Reading an antibody interface on a bacterial plasmid stabilization system protein

The binder, an antibody Fv, covers a surface of this protein where strands meet helices, a patch of hydrophobic side chains mixed with charged ones.

Target: MPHLKLVWTPSALLGVQRAYRFLAAKDRAAAQAAVGTIRKYAALLEKFPNAGRPADDLDPEHRELLIPFGASGYVLIYEVHAEIILVLAVRHQKEAGY

Starting design: VH: EVQLVESGGGLVQPGGSLRLSCAASGFTLSHFNTHWVRQAPGKGLEWVASIWAYDGSTSYADSVKGRFTISADTSKNTAYLQMNSLRAEDTAVYYCARAFTTLIDGDPLTAAYYFDYWGQGTLVTVSS VL: DIQMTQSPSSLSASVGDRVTITCRASQSIYSSLAWYQQKPGKAPKLLIYSASTLQSGVPSRFSGSRSGTDFTLTISSLQPEDFATYYCQQSYSTPFTFGQGTKVEIK

Backbone model:
């Protein structure tokens, strides 16, 4: 079966940066761990593109992967295409709309 | 299948201009960064320019800044390299390449780019 | 600019040999290193990305490793189709610089 590659849109990269900056103000090690965790979970999609679930946002192509971290976690919004996993957003689970 | 096809190379005099095209098929151009990489005869590889067609952001090597312009037309799934004020040292095979992105463990503010598909190249010769 | 120092510039080897090519970055690039293979008259082909991750369709005799700013491409048992020029490339920051290449020739 094809090995899909992760492609991060600018919006998704900004989401990762926001997650880092939020934690780094108080704990740089936790910020680094959060980004590392996001990266590790996202990498699972290369082998298991359907590991997430359909996103509840009316777009039938959007899927979401829940990423546990500490007491809460992150949500990664993505699409599966023929050769790639297209990551559209990364948000903290307590943000509105996720 | 993923393909990139360069065109527009040829012989041009110093100071002249040339426009290279990179027609992409089998993938959506705006999902990836597109790069131009050149190779002078008998020499190594040199990165020239990049564009992310999604937001239009560009980057250039110092050797071509102010002279070359990379652009994309997403409706035609094609990237371009406009080369002006050409010099003898611009003589090379010009490749366009697709780059996929990864996050960098240890630097959350930077992405890494890897060229997984390349076109066949088009030769540009700048000579009197 | 990040300089990539690749060695050796050329080597001669026989089919079946273990081949090692090294590349040193002038500053930290984390694991943001790719290896490419190029045969005469052809475009480069991606072999390894993120220092050690094998590109799809690349034979398992190719492997990559990192120690700090030193990176190694290894071919465990050289095959006739592996005689080519190999380039490392840092993919951390612009300008994305390449090593000067290593030509692997038939002994």
């Amino acid at each position: 079966m094809p090995h899909l590659k992760l492609v991060w849109t600018p919006s998704a990269l900004l989401g990762v940066q926001r997650a880092y900056r939020f934690l780094a103000a108080k704990d740089r090690a936790a910020a680094q761990a959060a980004v590392g965790t996001i990266r590790k979970y996202a990498a699972l999609l290369e082998k298991f593109p359907n590991a997430g679930r359909p996103a509840d946002d009316l777009d039938p192509e959007h899927r979401e992967l829940l990423i546990p971290f500490g007491a809460s976690g992150y949500v990664l919004i993505y699409e599966v295409h023929a050769e790639i996993i297209l990551v559209l957003a990364v948000r903290h689970q307590k943000e509105a709309g996720y | 299948e993923v393909q990139l096809v360069e065109s527009g190379g040829g012989l041009v005099q110093p100071g002249g201009s040339l426009r290279l095209s990179c027609a992409a098929s089998g993938f959506t151009l705006s999902h990836f960064n597109t790069h131009w990489v050149r190779q002078a005869p008998g020499k190594g590889l040199e990165w020239v320019a990049s564009i992310w067609a999604y937001d239009g952001s560009t980057s250039y090597a110092d050797s071509v800044k102010g002279r070359f312009t990379i652009s994309a037309d997403t409706s035609k799934n094609t990237a371009y390299l406009q080369m002006n004020s050409l010099r003898a040292e611009d003589t090379a095979v010009y490749y366009c390449a697709r780059a996929f992105t990864t996050l960098i463990d240890g630097d959350p503010l930077t992405a890494a780019y890897y060229f997984d598909y390349w076109g066949q190249g088009t030769l540009v010769t700048v000579s009197s | 600019d990040i300089q990539m120092t690749q060695s050796p510039s050329s080597l001669s080897a026989s089919v079946g040999d273990r081949v090692t090519i090294t590349c040193r970055a002038s500053q930290s690039i984390y694991s943001s290193l790719a290896w490419y293979q190029q045969k005469p008259g052809k475009a480069p082909k991606l072999l390894i990305y993120s220092a050690s991750t094998l590109q799809s369709g690349v034979p398992s005799r190719f492997s990559g490793s990192r120690s700090g700013t030193d990176f190694t491409l290894t071919i465990s048992s050289l095959q006739p189709e592996d005689f080519a020029t190999y380039y490392c490339q840092q993919s951390y920051s612009t300008p994305f610089t390449f090593g000067q290449g290593t030509k692997v020739e038939i002994k």

Every verdict on binding here rests on computed structures and computed outcomes, with nothing measured. Numbering runs sequentially along each chain. Each variant is made from, and compared with, the template, meaning the best design so far.

Q: Heavy L103 packs on target W8 and R39, and heavy D116 forms a salt bridge with target K5. What do L103F and D116K do together?

A: The variant is predicted to bind far worse, with no reliable pose. Putting a lysine opposite a lysine probably turns attraction into repulsion, though the bulkier F103 may contribute.

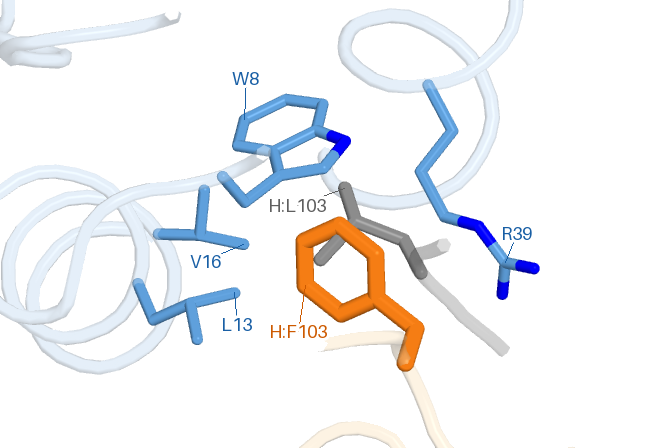
Heavy L103F near target W8, L13, V16 and R39, with the old side chain gray, the new one orange and target residues blue. In every panel, a dashed line is a polar contact in that particular model; some don't hold up in repeat predictions, and the text doesn't count them.

Q: Heavy H31 lies against target L86, heavy F100 against target K5 and V7, and light S56 has no stable contact. How do heavy H31Y, heavy F100N and light S56Y fare?

A: They underperform in silico, leaving the pose uncertain. Small, polar asparagine may cover the target's strand poorly, but no mutation is isolated.

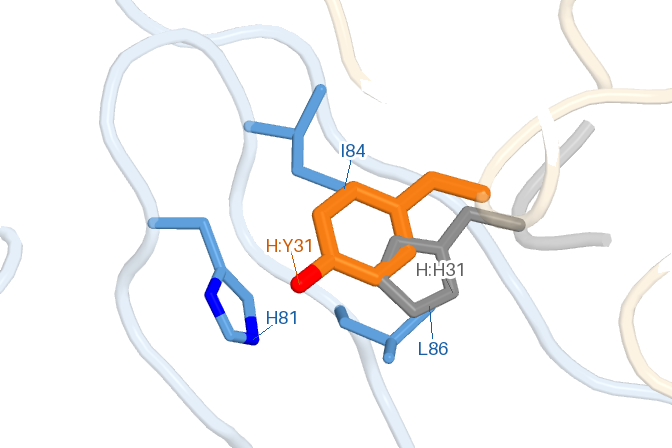
Heavy H31Y near target H81, I84 and L86.

Q: Heavy F32 rests on target V7. What follows from F32Y alone?

A: Binding is predicted to be weaker, and no dependable pose emerges. The only addition is a hydroxyl, which presumably suits this hydrophobic spot poorly.

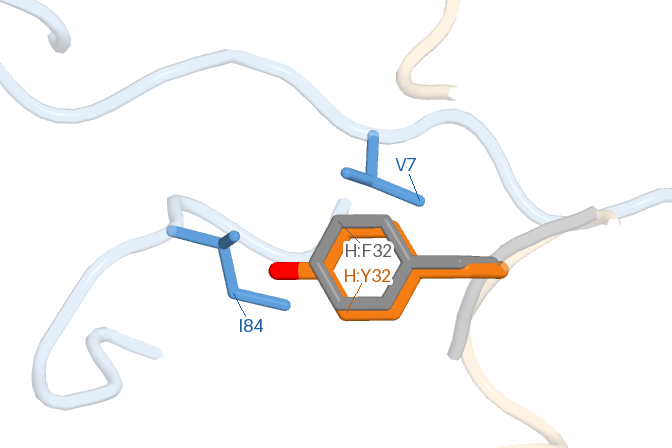
Heavy F32Y, laid onto the template's pose, near target V7 and I84.

Q: Heavy F100 and D116 both meet target K5, and F100 also covers target V7. What about F100L with D116Q?

A: The modelled interface deteriorates sharply and has no settled arrangement. Losing both the ring and the negative charge probably loosens the hold around target K5.

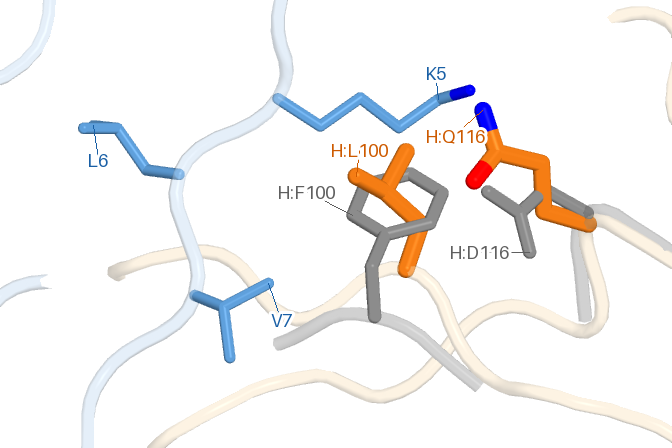
Heavy F100L and D116Q, laid onto the template's pose, near target K5, L6 and V7.

Q: Heavy W52, in CDR-H2, packs on target P10 and L13. What does W52N do?

A: It is predicted to bind more tightly and becomes the template. N52 touches only target P10, while heavy T101 and L103 now reach target L13. Removing the large ring may let CDR-H3 settle against the helix.

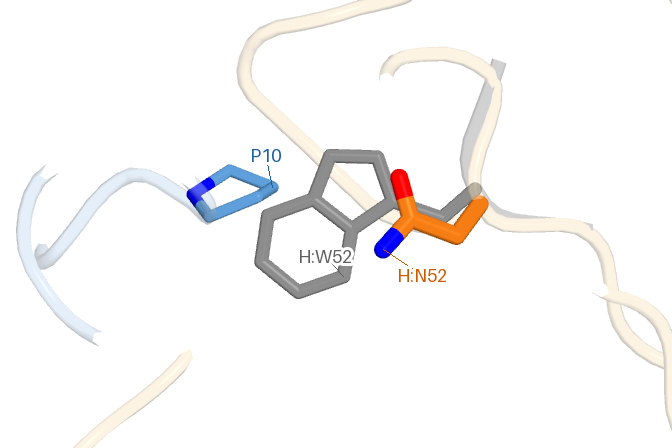
Heavy W52N beside target P10, with the old binder laid onto the new pose.

Q: Heavy Y54 covers target P10 and S11, and heavy F100 covers target K5 and V7. Heavy L109 packs on target Q17, Y20 and R21, its backbone hydrogen-bonding to Q17. How do Y54L, F100D and L109I compare?

A: The set is computed to be strongly unfavorable, without a trustworthy pose. A charge beside hydrophobic target V7 is one suspect, and the loss of two aromatic rings another.

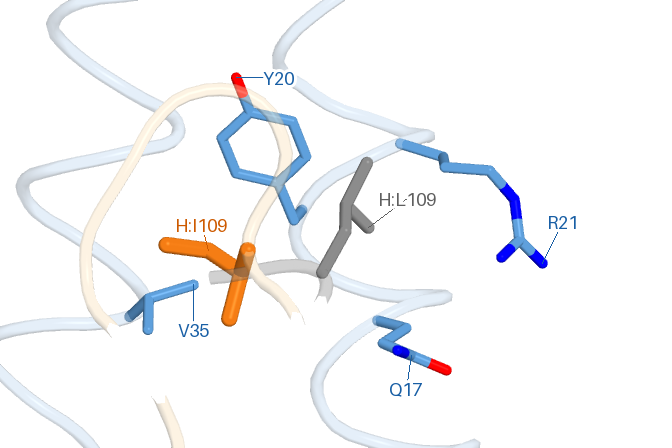
Heavy L109I near target Q17, Y20, R21 and V35.

Q: Heavy F32 sits on target V7, while heavy T102 and D105 only graze target W8 and R39, respectively. What comes of F32I, T102N and D105E?

A: Predicted binding is about the same, so the template stays. The pose shifts: I32 still covers target V7, N102 brushes target E46, and E105 forms a salt bridge with target R39. Heavy F100 slips off target V7, so gains and losses may cancel.

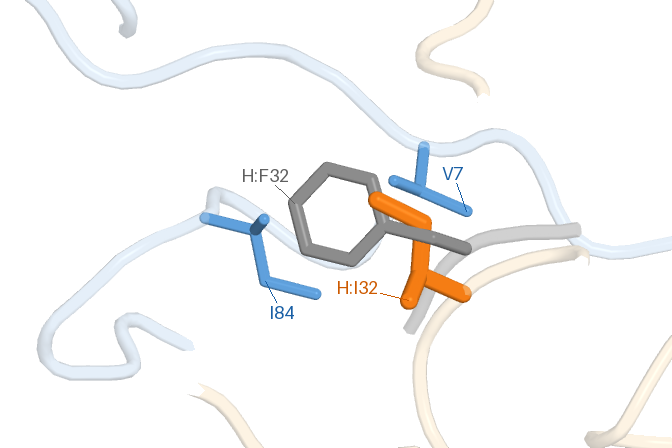
Heavy F32I near target V7 and I84, with the old binder laid onto the new pose.

Q: Heavy T101 pairs its backbone with target W8 and touches target L13. Heavy L109 lies along target Q17, Y20 and R21, and heavy Y117 hydrogen-bonds to target E83. What happens with T101D, L109W and Y117R?

A: This variant is predicted to bind much more weakly, and its placement is unresolved. Aspartate beside target L13 could be costly, as could tryptophan's bulk.

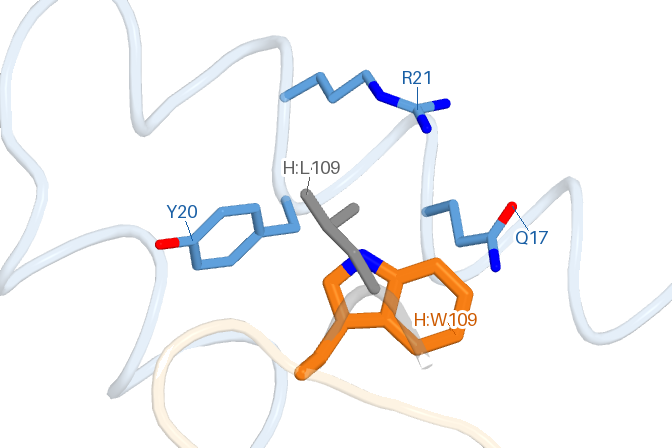
Heavy L109W, laid onto the template's pose, near target Q17, Y20 and R21.

Q: Heavy L103 sits among target W8, L13, V16 and R39, with a backbone hydrogen bond to R39. How does L103E fare?

A: It underperforms badly in silico, yielding no reliable pose. Despite the nearby arginine, this pocket is mostly hydrophobic, and burying a carboxylate probably costs more than any charge pairing returns.

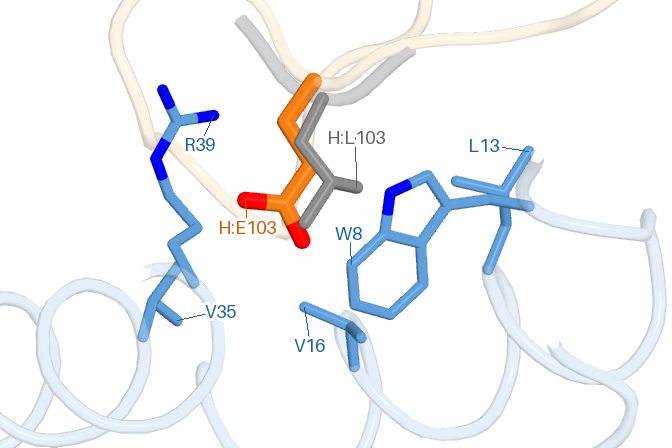
Heavy L103E, laid onto the template's pose, near target W8, L13, V16, V35 and R39.

Q: Heavy Y117 hydrogen-bonds to target E83. What is the effect of Y117H?

A: The computed outcome is essentially unchanged, and the template stands. H117 makes no lasting contact, while heavy Y54 gains target L14. The lost bond appears dispensable.

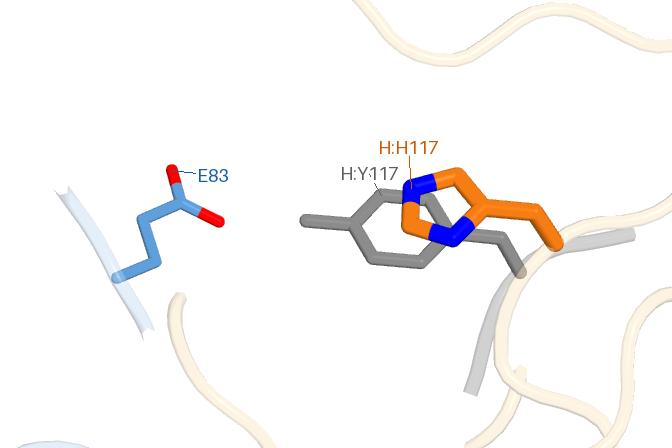
Heavy Y117H near target E83.

Q: Heavy L109 contacts target Q17, Y20 and R21, and heavy D116 pairs with target K5. What do L109N and D116M bring?

A: Predicted binding is far worse, with no clear pose. Methionine cannot form the salt bridge, a likely cause, though N109 may share the blame.

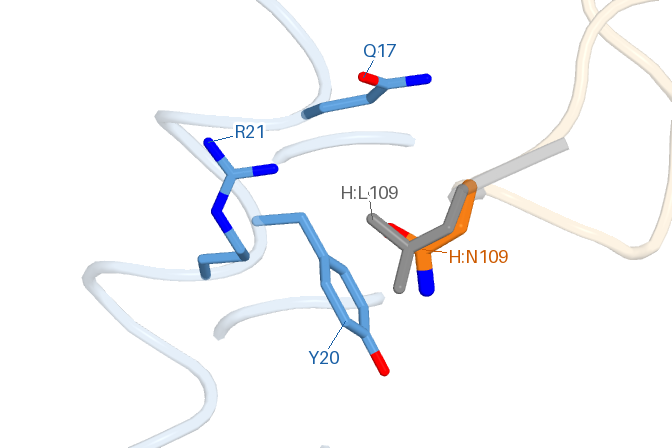
Heavy L109N near target Q17, Y20 and R21.

Q: Heavy I104 just brushes target R39. What does I104L change?

A: It performs about equally in silico and is not carried forward. The backbone of L104 gains a hydrogen bond to target R39 as heavy L103 loses its own, apparently an even trade.

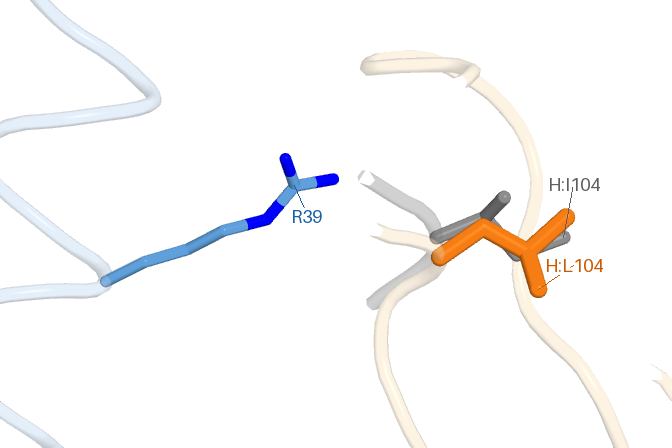
Heavy I104L near target R39.

Q: Heavy Y54 touches target P10 and S11, heavy F100 touches target K5 and V7, and heavy L103 fills the pocket by target W8. What results from Y54S, F100W and L103V?

A: The modelled interface deteriorates greatly. S54 only grazes target S11, and V103 no longer reaches target V16. W100 keeps the old contacts, but heavy D116 loses its salt bridge to target K5. Thinner packing and that broken pair probably both matter.

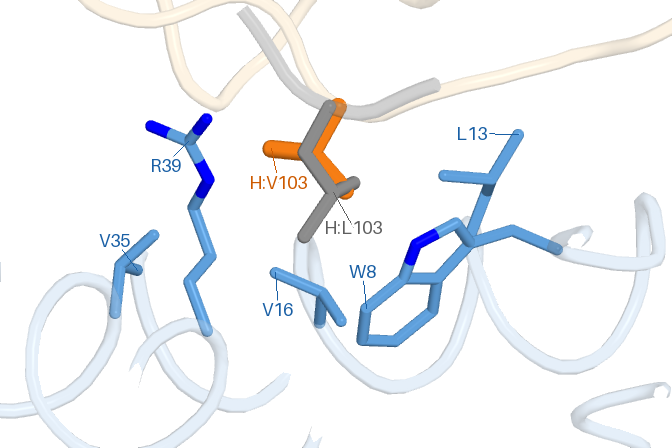
Heavy L103V near target W8, L13, V16, V35 and R39.

Q: Heavy T101 meets target W8 and L13, heavy I104 skims target R39, and heavy D116 pairs with target K5. How do T101Y, I104H and D116W perform?

A: Together they are computed to be highly unfavorable, and the pose is uncertain. Removing the aspartate again could suffice, so this says little about a ring at heavy 101.

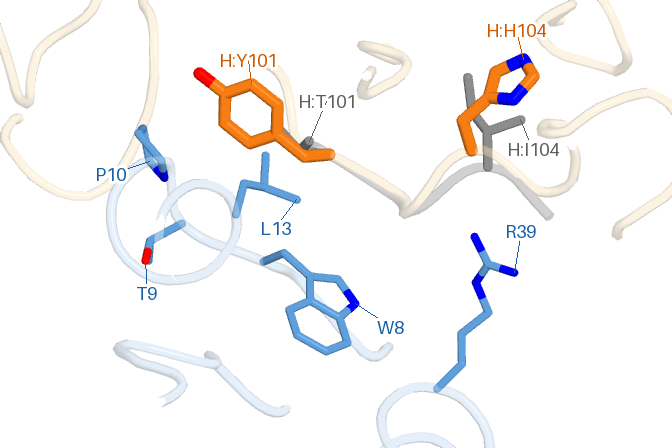
Heavy T101Y and I104H near target W8, T9, P10, L13 and R39.

Q: Heavy H31 packs on target T9, L86 and L88, heavy F100 on target K5 and V7, and heavy L103 in the target's W8 pocket. What about H31Y, F100W and L103F?

A: The variant is predicted to bind worse. The larger side chains pack on the same residues, and heavy D105 gains a salt bridge with target R39. Heavy L103's backbone bond to R39 and heavy L109's contact with target R21 are gone, but the contacts offer no clear explanation.

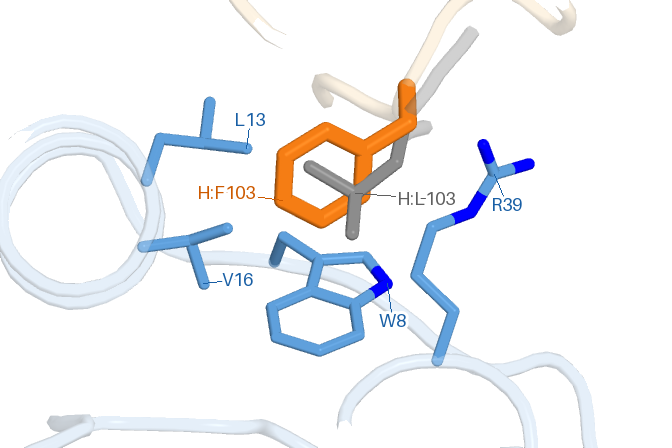
Heavy L103F near target W8, L13, V16 and R39.

Q: Heavy S30 lightly touches target P10, and heavy L109 packs on target Q17, Y20 and R21, hydrogen-bonding to Q17 through its backbone. What do S30T and L109K do?

A: The pair outperforms the template in silico and both are carried forward. T30 still only grazes target P10, K109 retains just target Y20, and heavy Y54 gains target L14. These contacts do not explain the gain, and neither mutation can be credited alone.

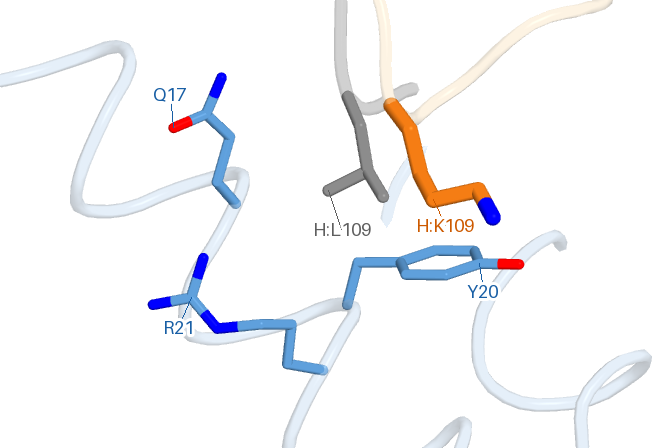
Heavy L109K near target Q17, Y20 and R21.

Q: Heavy T101 packs on target W8 and L13 and pairs its backbone with W8. Heavy T110 has no consistent contact, and heavy Y113 skims target L13. What follows from T101F, T110R and Y113F?

A: The modelled interface improves greatly, making this the new template. F101 keeps the backbone bond and packing and adds target P10, while R110 and F113 make no regular contact. A ring filling this hydrophobic patch is the plausible reason, although T101F is never tested alone.

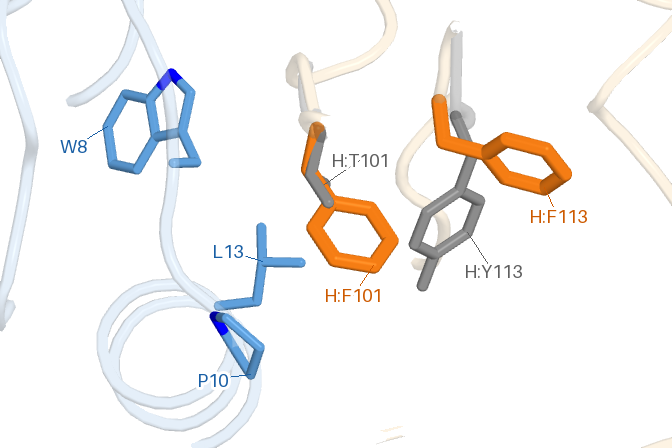
Heavy T101F and Y113F near target W8, P10 and L13.

That variant is the best overall. It carries heavy S30T, W52N, T101F, L109K, T110R and Y113F, and is predicted to bind far better than the starting design, with a confidently modelled interface.

Final design: VH: EVQLVESGGGLVQPGGSLRLSCAASGFTLTHFNTHWVRQAPGKGLEWVASINAYDGSTSYADSVKGRFTISADTSKNTAYLQMNSLRAEDTAVYYCARAFFTLIDGDPKRAAFYFDYWGQGTLVTVSS VL: DIQMTQSPSSLSASVGDRVTITCRASQSIYSSLAWYQQKPGKAPKLLIYSASTLQSGVPSRFSGSRSGTDFTLTISSLQPEDFATYYCQQSYSTPFTFGQGTKVEIK

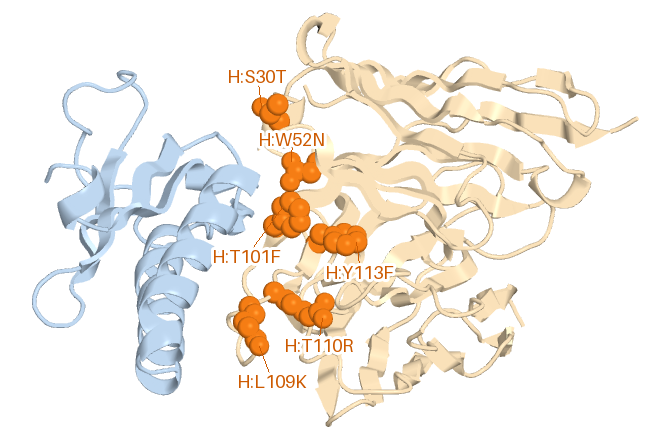
The final complex, with the target pale blue, the binder pale orange and side chains that differ from the start as orange spheres.

The predictions favor a binder that covers the target's hydrophobic W8, P10 and L13 patch, with phenylalanine at heavy 101 pairing its backbone with W8, leucine at heavy 103, and asparagine rather than tryptophan at heavy 52. Along the strand, they favor a nonpolar side chain at heavy 32 over target V7, with heavy F100 and D116 around target K5. Every variant altering either of those last two fares worse, though always alongside other mutations.

Around this core, heavy H31 covers target L86 and L88, heavy Y54 covers target P10, S11 and L14, heavy P108 and K109 meet target Y20, and heavy D105 pairs with target R39. Heavy 104 and 117 tolerate the conservative changes tried. The predictions argue against a negative charge at heavy 103, a tyrosine hydroxyl at heavy 32, and giving up the salt bridge to target K5.